# A nanobody against bacteriophage lambda head decoration protein D

The target, bacteriophage lambda head decoration protein D from Negativicutes (possibly one domain of it): MSMHEVIENATSFDELLAGPEITPLTKNILLKKGTAYKRGMLITEQKTASTQTAAGGVADYVLKDDIDLTEAGEDTAGTVYVSGRFNREKIVLAEGDTVEAHEAELRLRNILFTSLK

The starting nanobody: QVQLQESGGGLVQAGGSLRLSCAASGRTSTIKDMGWFRQAPGKEREFVAAIRLSDGSTKYVDSVKGRFTISRDNSKNTVYLEMNSLKPEDTAVYYCGAFLNPGPISSNERMYFYWGQGTQVTVSS

Co-folded model of the target and the binder:
């Protein structure tokens, strides 16, 4: 499957995208079947198929769209943001995880966080 | 896909009791946990309680412990919230949510994938 970046609007009415200072580019990645994914999850890219970032893990991207793979027959492409400025209050975290734990590593990928409140 | 339908809301005087129900239909085998959240006007939706359908373990927000009880009837794909000793601050629209992922019971509304339309609970003084 070909991966390429797509230019997106820099704000959104669900307030996940927090402004235009960094263009929110996207690409497709393979998501591991057997679970459900929510827009705003942190995603850890893996060689076979990617998953939501666990507490203590390393975050690579922010998931763009909901996708329910709980009964999928195979790993399935989903879309992630590879850059942008995001509202930290709208990030969807695994239990026990925090945005602060991943902020430095994501900054290296031009994924920055702010608070809109 | 999963559909959730809440029922049992209404008007009750302080100190009273209500029982909410949430019936799940569709691909219910994908549901790991079902939870109750509530939203008062002008406030954010907050976690109330959730139950693991496989083993019946539960999680509650501190403000309802000892007053609210969540339970399940897996034969009917339904969970219940028994609300006792109700207070005016319990007034809200109560929403049922479905959690599909492995891991501990989550109090984060953003982890819940499917939602009902809500049922109003009003506690008068």

The site on the target consisted mostly of loops: T35 to K38, an acidic stretch from D66 to E71, and V92, L93 and E95. The helical residues E89 and K90 and the strand residue M41 completed it. The nanobody approached mainly through CDR3, with further contacts from CDR1 and CDR2. Residues are numbered sequentially along each chain, without an antibody numbering scheme.

All structures and binding outcomes here were computed, not measured. Each step made one mutation in the current lead, the best design up to that point, and was compared with it.

## CDR3 across the site

Step 1 changed L to K at position 100, where the binder's leucine packed against target A36 and T70. After this mutation, the binder was predicted to show a large loss in affinity relative to the current lead, still the starting design. No reliable bound arrangement emerged. Lysine probably put a charge where a nonpolar side chain was needed to cover small, uncharged neighbours.

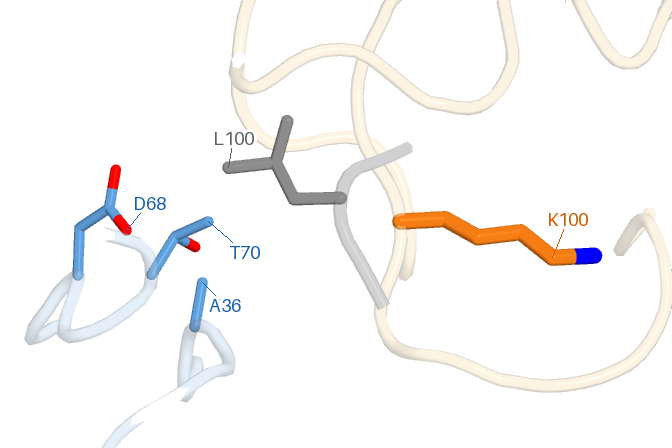
L to K at position 100 beside target A36, D68 and T70, with the old side chain in gray, the new one in orange and target residues in blue. In every panel, a dashed line is a polar contact in that particular model; only those that persist from model to model count as bonds in the text.

Step 2 changed R to L at position 110. The arginine lay against target K90 and V92, its positive charge close to that of the lysine. The prediction: a better binder, which became the current lead. Leucine kept those packing contacts without the charge repulsion, the likely source of the gain. Elsewhere, binder S29 gained a hydrogen bond to target E71, while binder K59 lost its salt bridge to E95 and binder M111 lost its packing on M41 and V92.

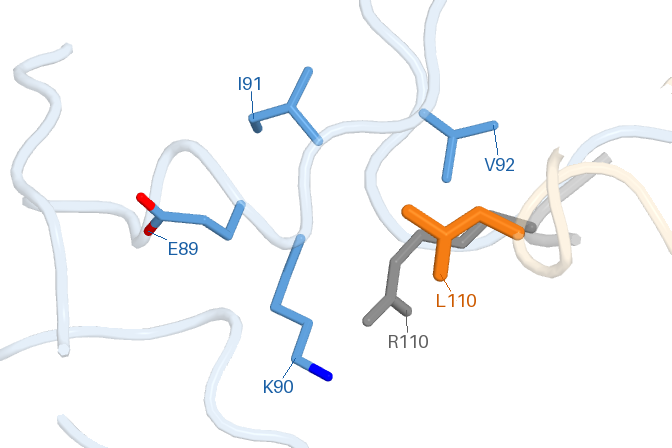
R to L at position 110, with target E89, K90, I91 and V92.

Step 3 changed Y to W at position 112, where the binder's backbone made a hydrogen bond to target K38. The mutation appeared to improve predicted binding and was carried forward. The backbone bond remained and no new contact formed, so the contacts did not explain the gain. The larger ring may have helped support the loop.

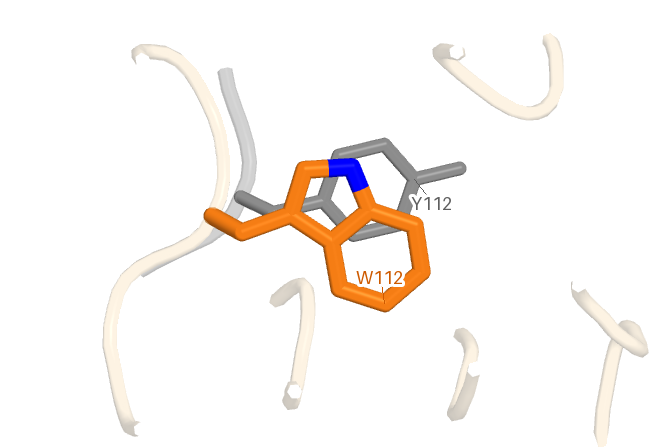
Y to W at position 112, with no target residue near enough to be drawn.

## CDR1 and target E71

Step 4 changed T to V at position 30, which rested on target T70 and E71. The resulting binder was expected to lose affinity relative to the current lead, so threonine stayed. Valine touched the same residues. Because it has nearly the shape of threonine but lacks the hydroxyl, this polar edge of the site may have preferred a polar neighbour.

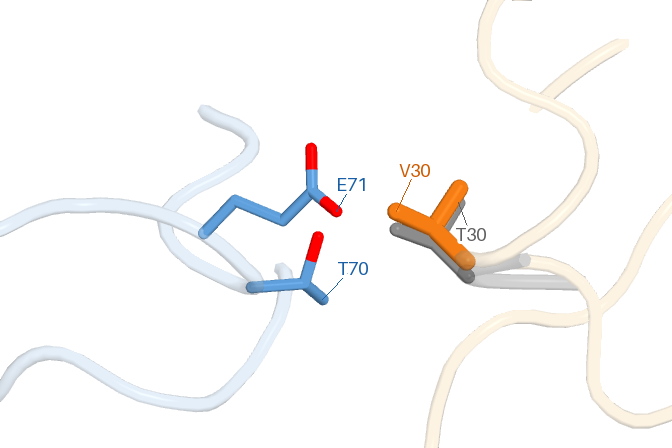
T to V at position 30, with target T70 and E71.

Step 5 changed R to F at position 27, whose arginine formed a salt bridge with target E71. The modelled result: essentially no change in binding, and the lead was kept. Phenylalanine found no lasting contact, and the hydrogen bond from binder S29 to E71 also disappeared. The salt bridge had apparently been worth little overall, as is common when charges are exposed to water.

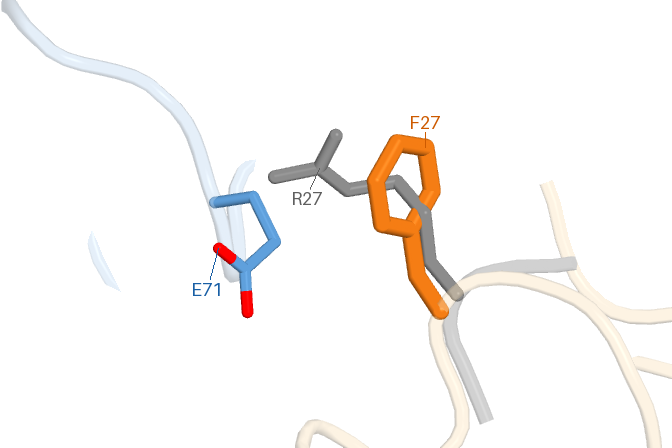
R to F at position 27, with target E71.

Step 6 changed R to S at position 27, replacing the same partner of target E71. This appeared to improve computed binding, and the variant became the current lead. Serine made a hydrogen bond to E71, while binder S29 lost its own. A short polar side chain may have engaged the glutamate at less cost than a long, flexible arginine that had to be held still.

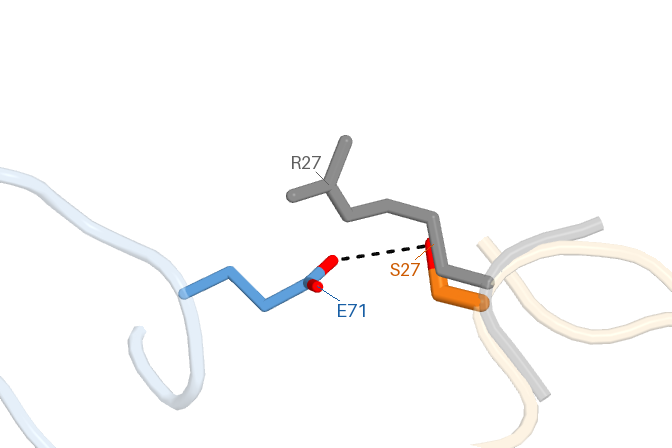
R to S at position 27, with target E71.

## Contacts with target D68, K90, E71 and E95

Step 7 changed Y to I at position 114 in CDR3. The tyrosine both hydrogen-bonded to target D68 and packed against it. With isoleucine, the binder was predicted to fall far below the current lead in affinity, and the mutation was dropped. The complex could not be modelled with confidence. Isoleucine offers neither a hydroxyl nor a flat ring, so it probably could not replace either interaction.

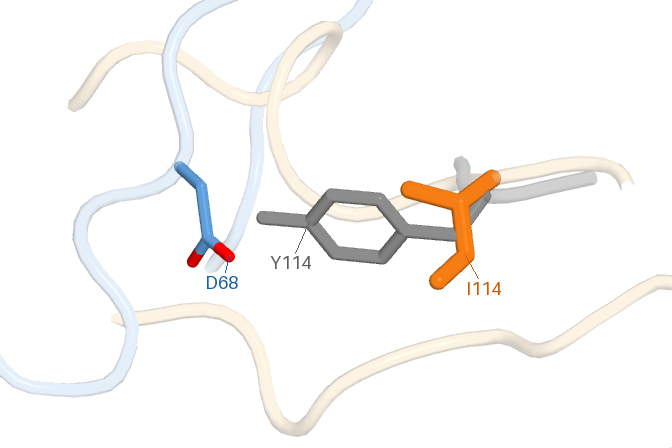
Y to I at position 114, overlaid on the earlier design's pose, with target D68.

Step 8 changed L to I at position 110, where leucine lay on target K90 and V92. The prediction: a much worse binder, so leucine stayed. Isoleucine kept the V92 contact but lost K90, although binder N101 gained a hydrogen bond to target T35. The two side chains are isomers, which suggested that shape mattered: isoleucine branches nearer the backbone and may have fitted poorly.

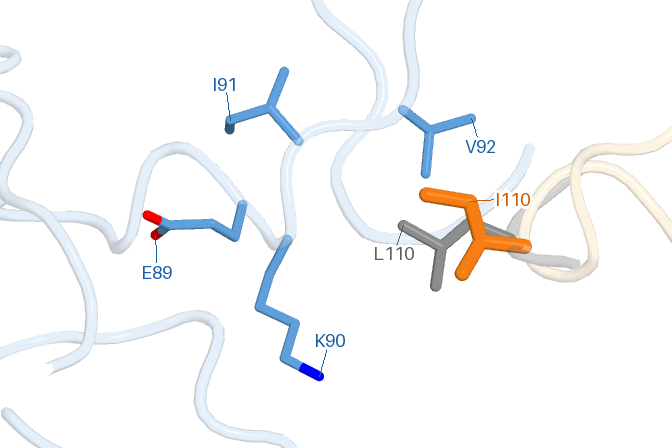
L to I at position 110, with target E89, K90, I91 and V92.

Step 9 returned to CDR1 and changed S to H at position 27, the serine bonded to target E71. The mutation appeared to impair predicted binding and was not kept. Histidine preserved the hydrogen bond and added packing on E71, so the contacts alone did not account for the loss. The bulkier ring may have been harder to accommodate while making that bond.

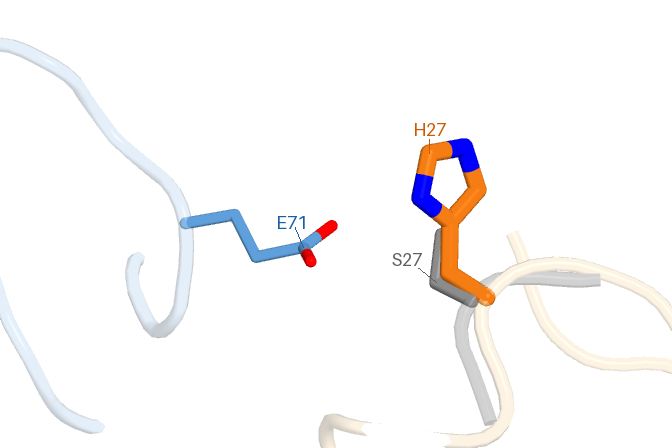
S to H at position 27, with target E71.

Step 10 changed P to M at position 104, a CDR3 proline that sat against target E95. The binder was then expected to show a large loss in affinity, leaving the current lead in place. Methionine only grazed E95. Binder N101 gained its bond to T35 and binder M111 packed on M41, but binder Y114 lost its packing on D68. Proline restricts the backbone, and its removal may have let the loop shift.

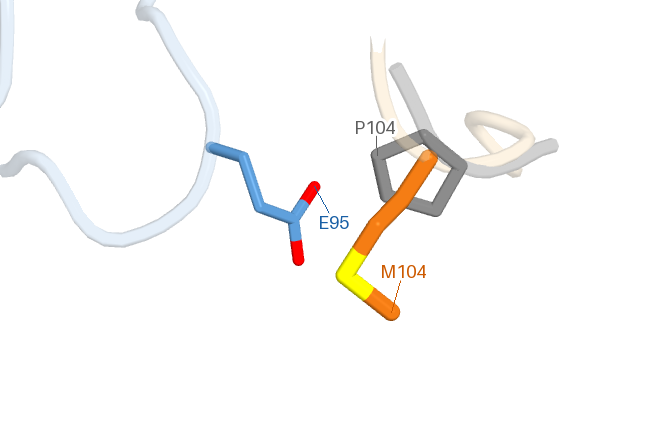
P to M at position 104, with target E95.

## The patch at target K90 and V92

Step 11 changed L to D at position 110, putting a negative charge in place of the leucine that covered target K90 and V92. The computed outcome: a far worse binder, which was discarded. Aspartate touched only V92 and formed no salt bridge with K90, and binder Y114 stopped packing on D68. The patch seemed to need nonpolar contact with the lysine's hydrocarbon stem more than an opposite charge.

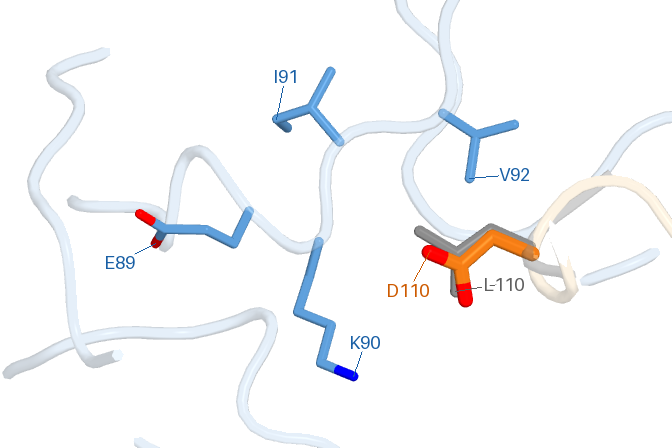
L to D at position 110, with target E89, K90, I91 and V92.

Step 12 changed L to F at position 110, again replacing the contact with target K90 and V92. This appeared to impair modelled binding severely, and leucine was retained. The ring merely brushed K38, E89, K90 and V92, while binder N101 gained its bond to T35. Phenylalanine was probably too large and flat to settle where leucine fitted.

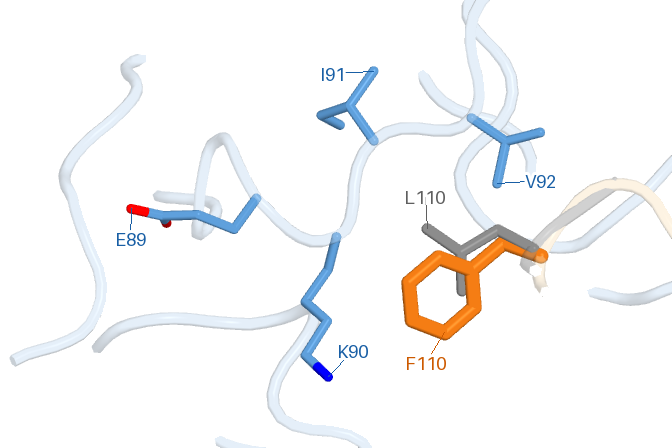
L to F at position 110, with target E89, K90, I91 and V92.

## CDR3 positions without direct contacts

Step 13 changed P to D at position 102, which had no persistent contact with the target. After this mutation, the binder was predicted to gain affinity over the current lead, and it took over that role. Aspartate made no steady contact either, but the adjacent N101 gained a hydrogen bond to target T35. A freer backbone may have helped position N101. That bond had also appeared in much poorer variants, however, so it was at most a partial explanation.

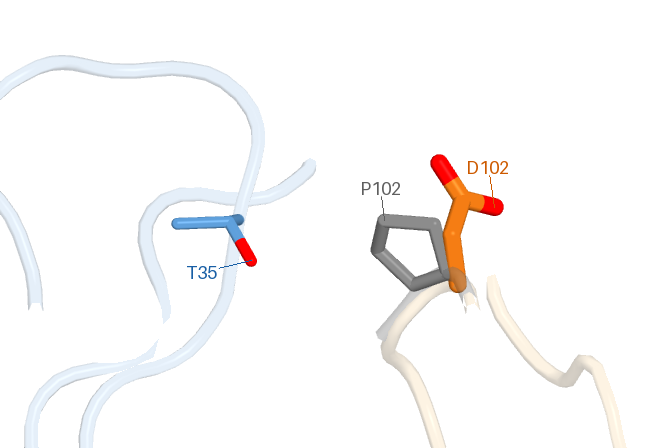
P to D at position 102, with target T35.

Step 14 changed E to R at position 109, another residue with no lasting hold on the target. The prediction: about the same binding, so glutamate stayed. Arginine brought its positive charge near target K90 at no clear cost. Perhaps it remained free to move in water, unlike the packed arginine once at position 110.

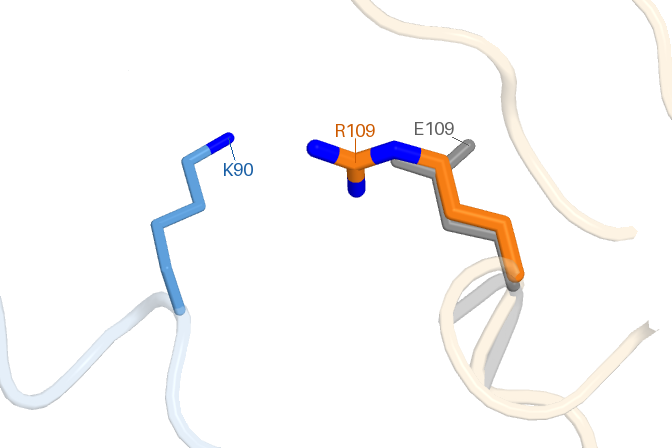
E to R at position 109, with target K90.

Step 15 changed S to T at position 107, where serine made no regular contact with the target. The mutation appeared to have no real effect on predicted binding and was not adopted. Threonine also stayed clear of the target, so its extra methyl group presumably had little to act on.

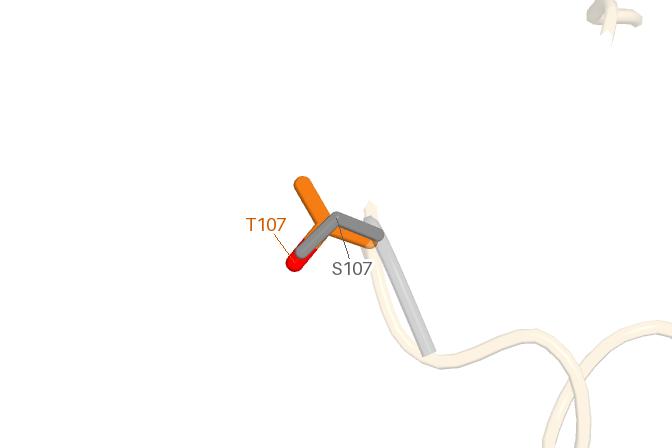
S to T at position 107, with no target residue near enough to be drawn.

## The surface around target D68

Step 16 changed F to V at position 113. The phenylalanine packed against target A36, K38, D66, I67 and D68, bridging two loops. With valine, the binder was expected to show a large loss in affinity relative to the current lead, and the mutation was rejected. No dependable model of the complex was obtained. Valine was probably too short to fill the space between the loops.

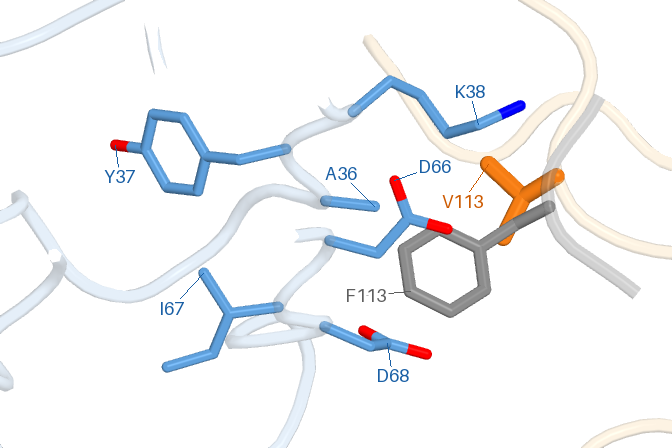
F to V at position 113, with target A36 to K38 and D66 to D68.

Step 17 changed F to L at position 113, placing a longer aliphatic side chain between the same loops. The modelled result: a much worse binder, so phenylalanine stayed. Leucine reached target K38, D66 and D68 but missed A36 and I67. Hydrophobicity alone seemed insufficient without the breadth of the ring.

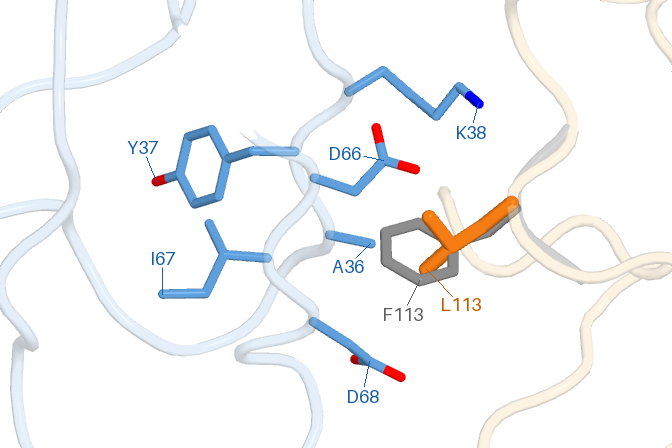
F to L at position 113, with target A36 to K38 and D66 to D68.

Step 18 changed Y to N at position 114, the tyrosine that bonded to and packed on target D68. This appeared to impair predicted binding greatly, and tyrosine was retained. Asparagine held no steady contact, and binder F113 lost D66, I67 and D68. New contacts, from binder K59 to E95, the L110 backbone to K38 and M111 to M41, did not compensate. Tyrosine probably both reached D68 and helped seat its neighbour.

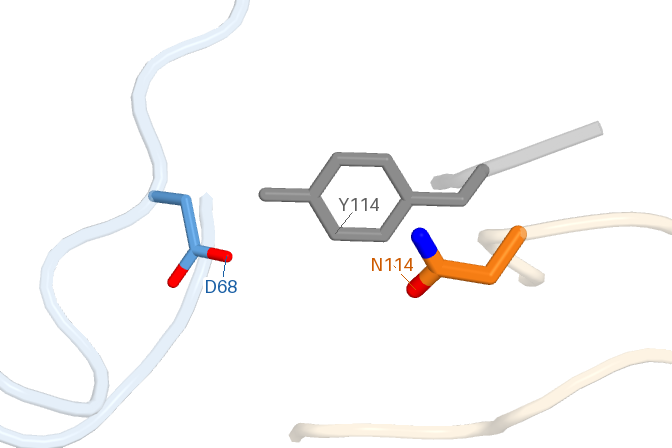
Y to N at position 114, with target D68.

## The interface as a whole

The best design was the lead from step 13: QVQLQESGGGLVQAGGSLRLSCAASGSTSTIKDMGWFRQAPGKEREFVAAIRLSDGSTKYVDSVKGRFTISRDNSKNTVYLEMNSLKPEDTAVYYCGAFLNDGPISSNELMWFYWGQGTQVTVSS

It carried R to S at position 27, P to D at position 102, R to L at position 110 and Y to W at position 112. It was predicted to bind far better than the starting nanobody, with a confidently modelled interface.

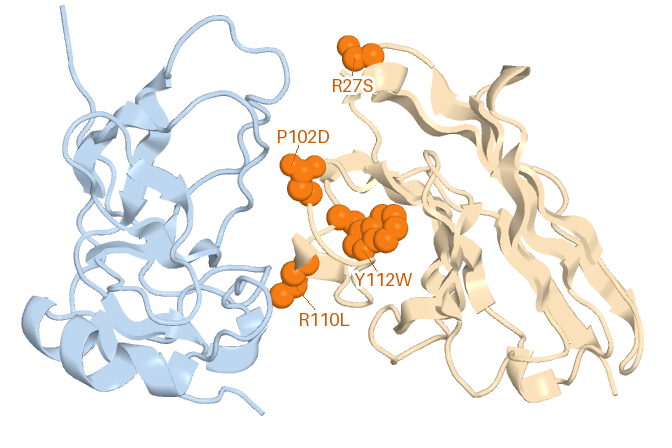
The final complex, with the target in pale blue, the binder in pale orange and the side chains that differ from the start as orange spheres.

The predictions favored an interface carried by closely fitting CDR3 side chains. They called for a broad aromatic ring at binder position 113, between the target's A36 and D68 loops, and a tyrosine at 114 to bond to and cover D68. They preferred leucine at 100 against A36 and T70, proline at 104 against E95, and leucine in particular at 110 against K90 and V92. Binder N101 added hydrogen bonds to T35 and the A36 backbone, although it was never varied.

Around this core, the predictions favored small hydroxyl-bearing residues at 27 and 30, facing target E71. Tryptophan at 112 and aspartate at 102 also helped, probably indirectly, while the mutations at 107 and 109 made little difference. They disfavored charges at 100 and 110, a differently shaped hydrophobic residue at 110, a flexible replacement for the proline at 104, and loss of the ring at 113 or 114.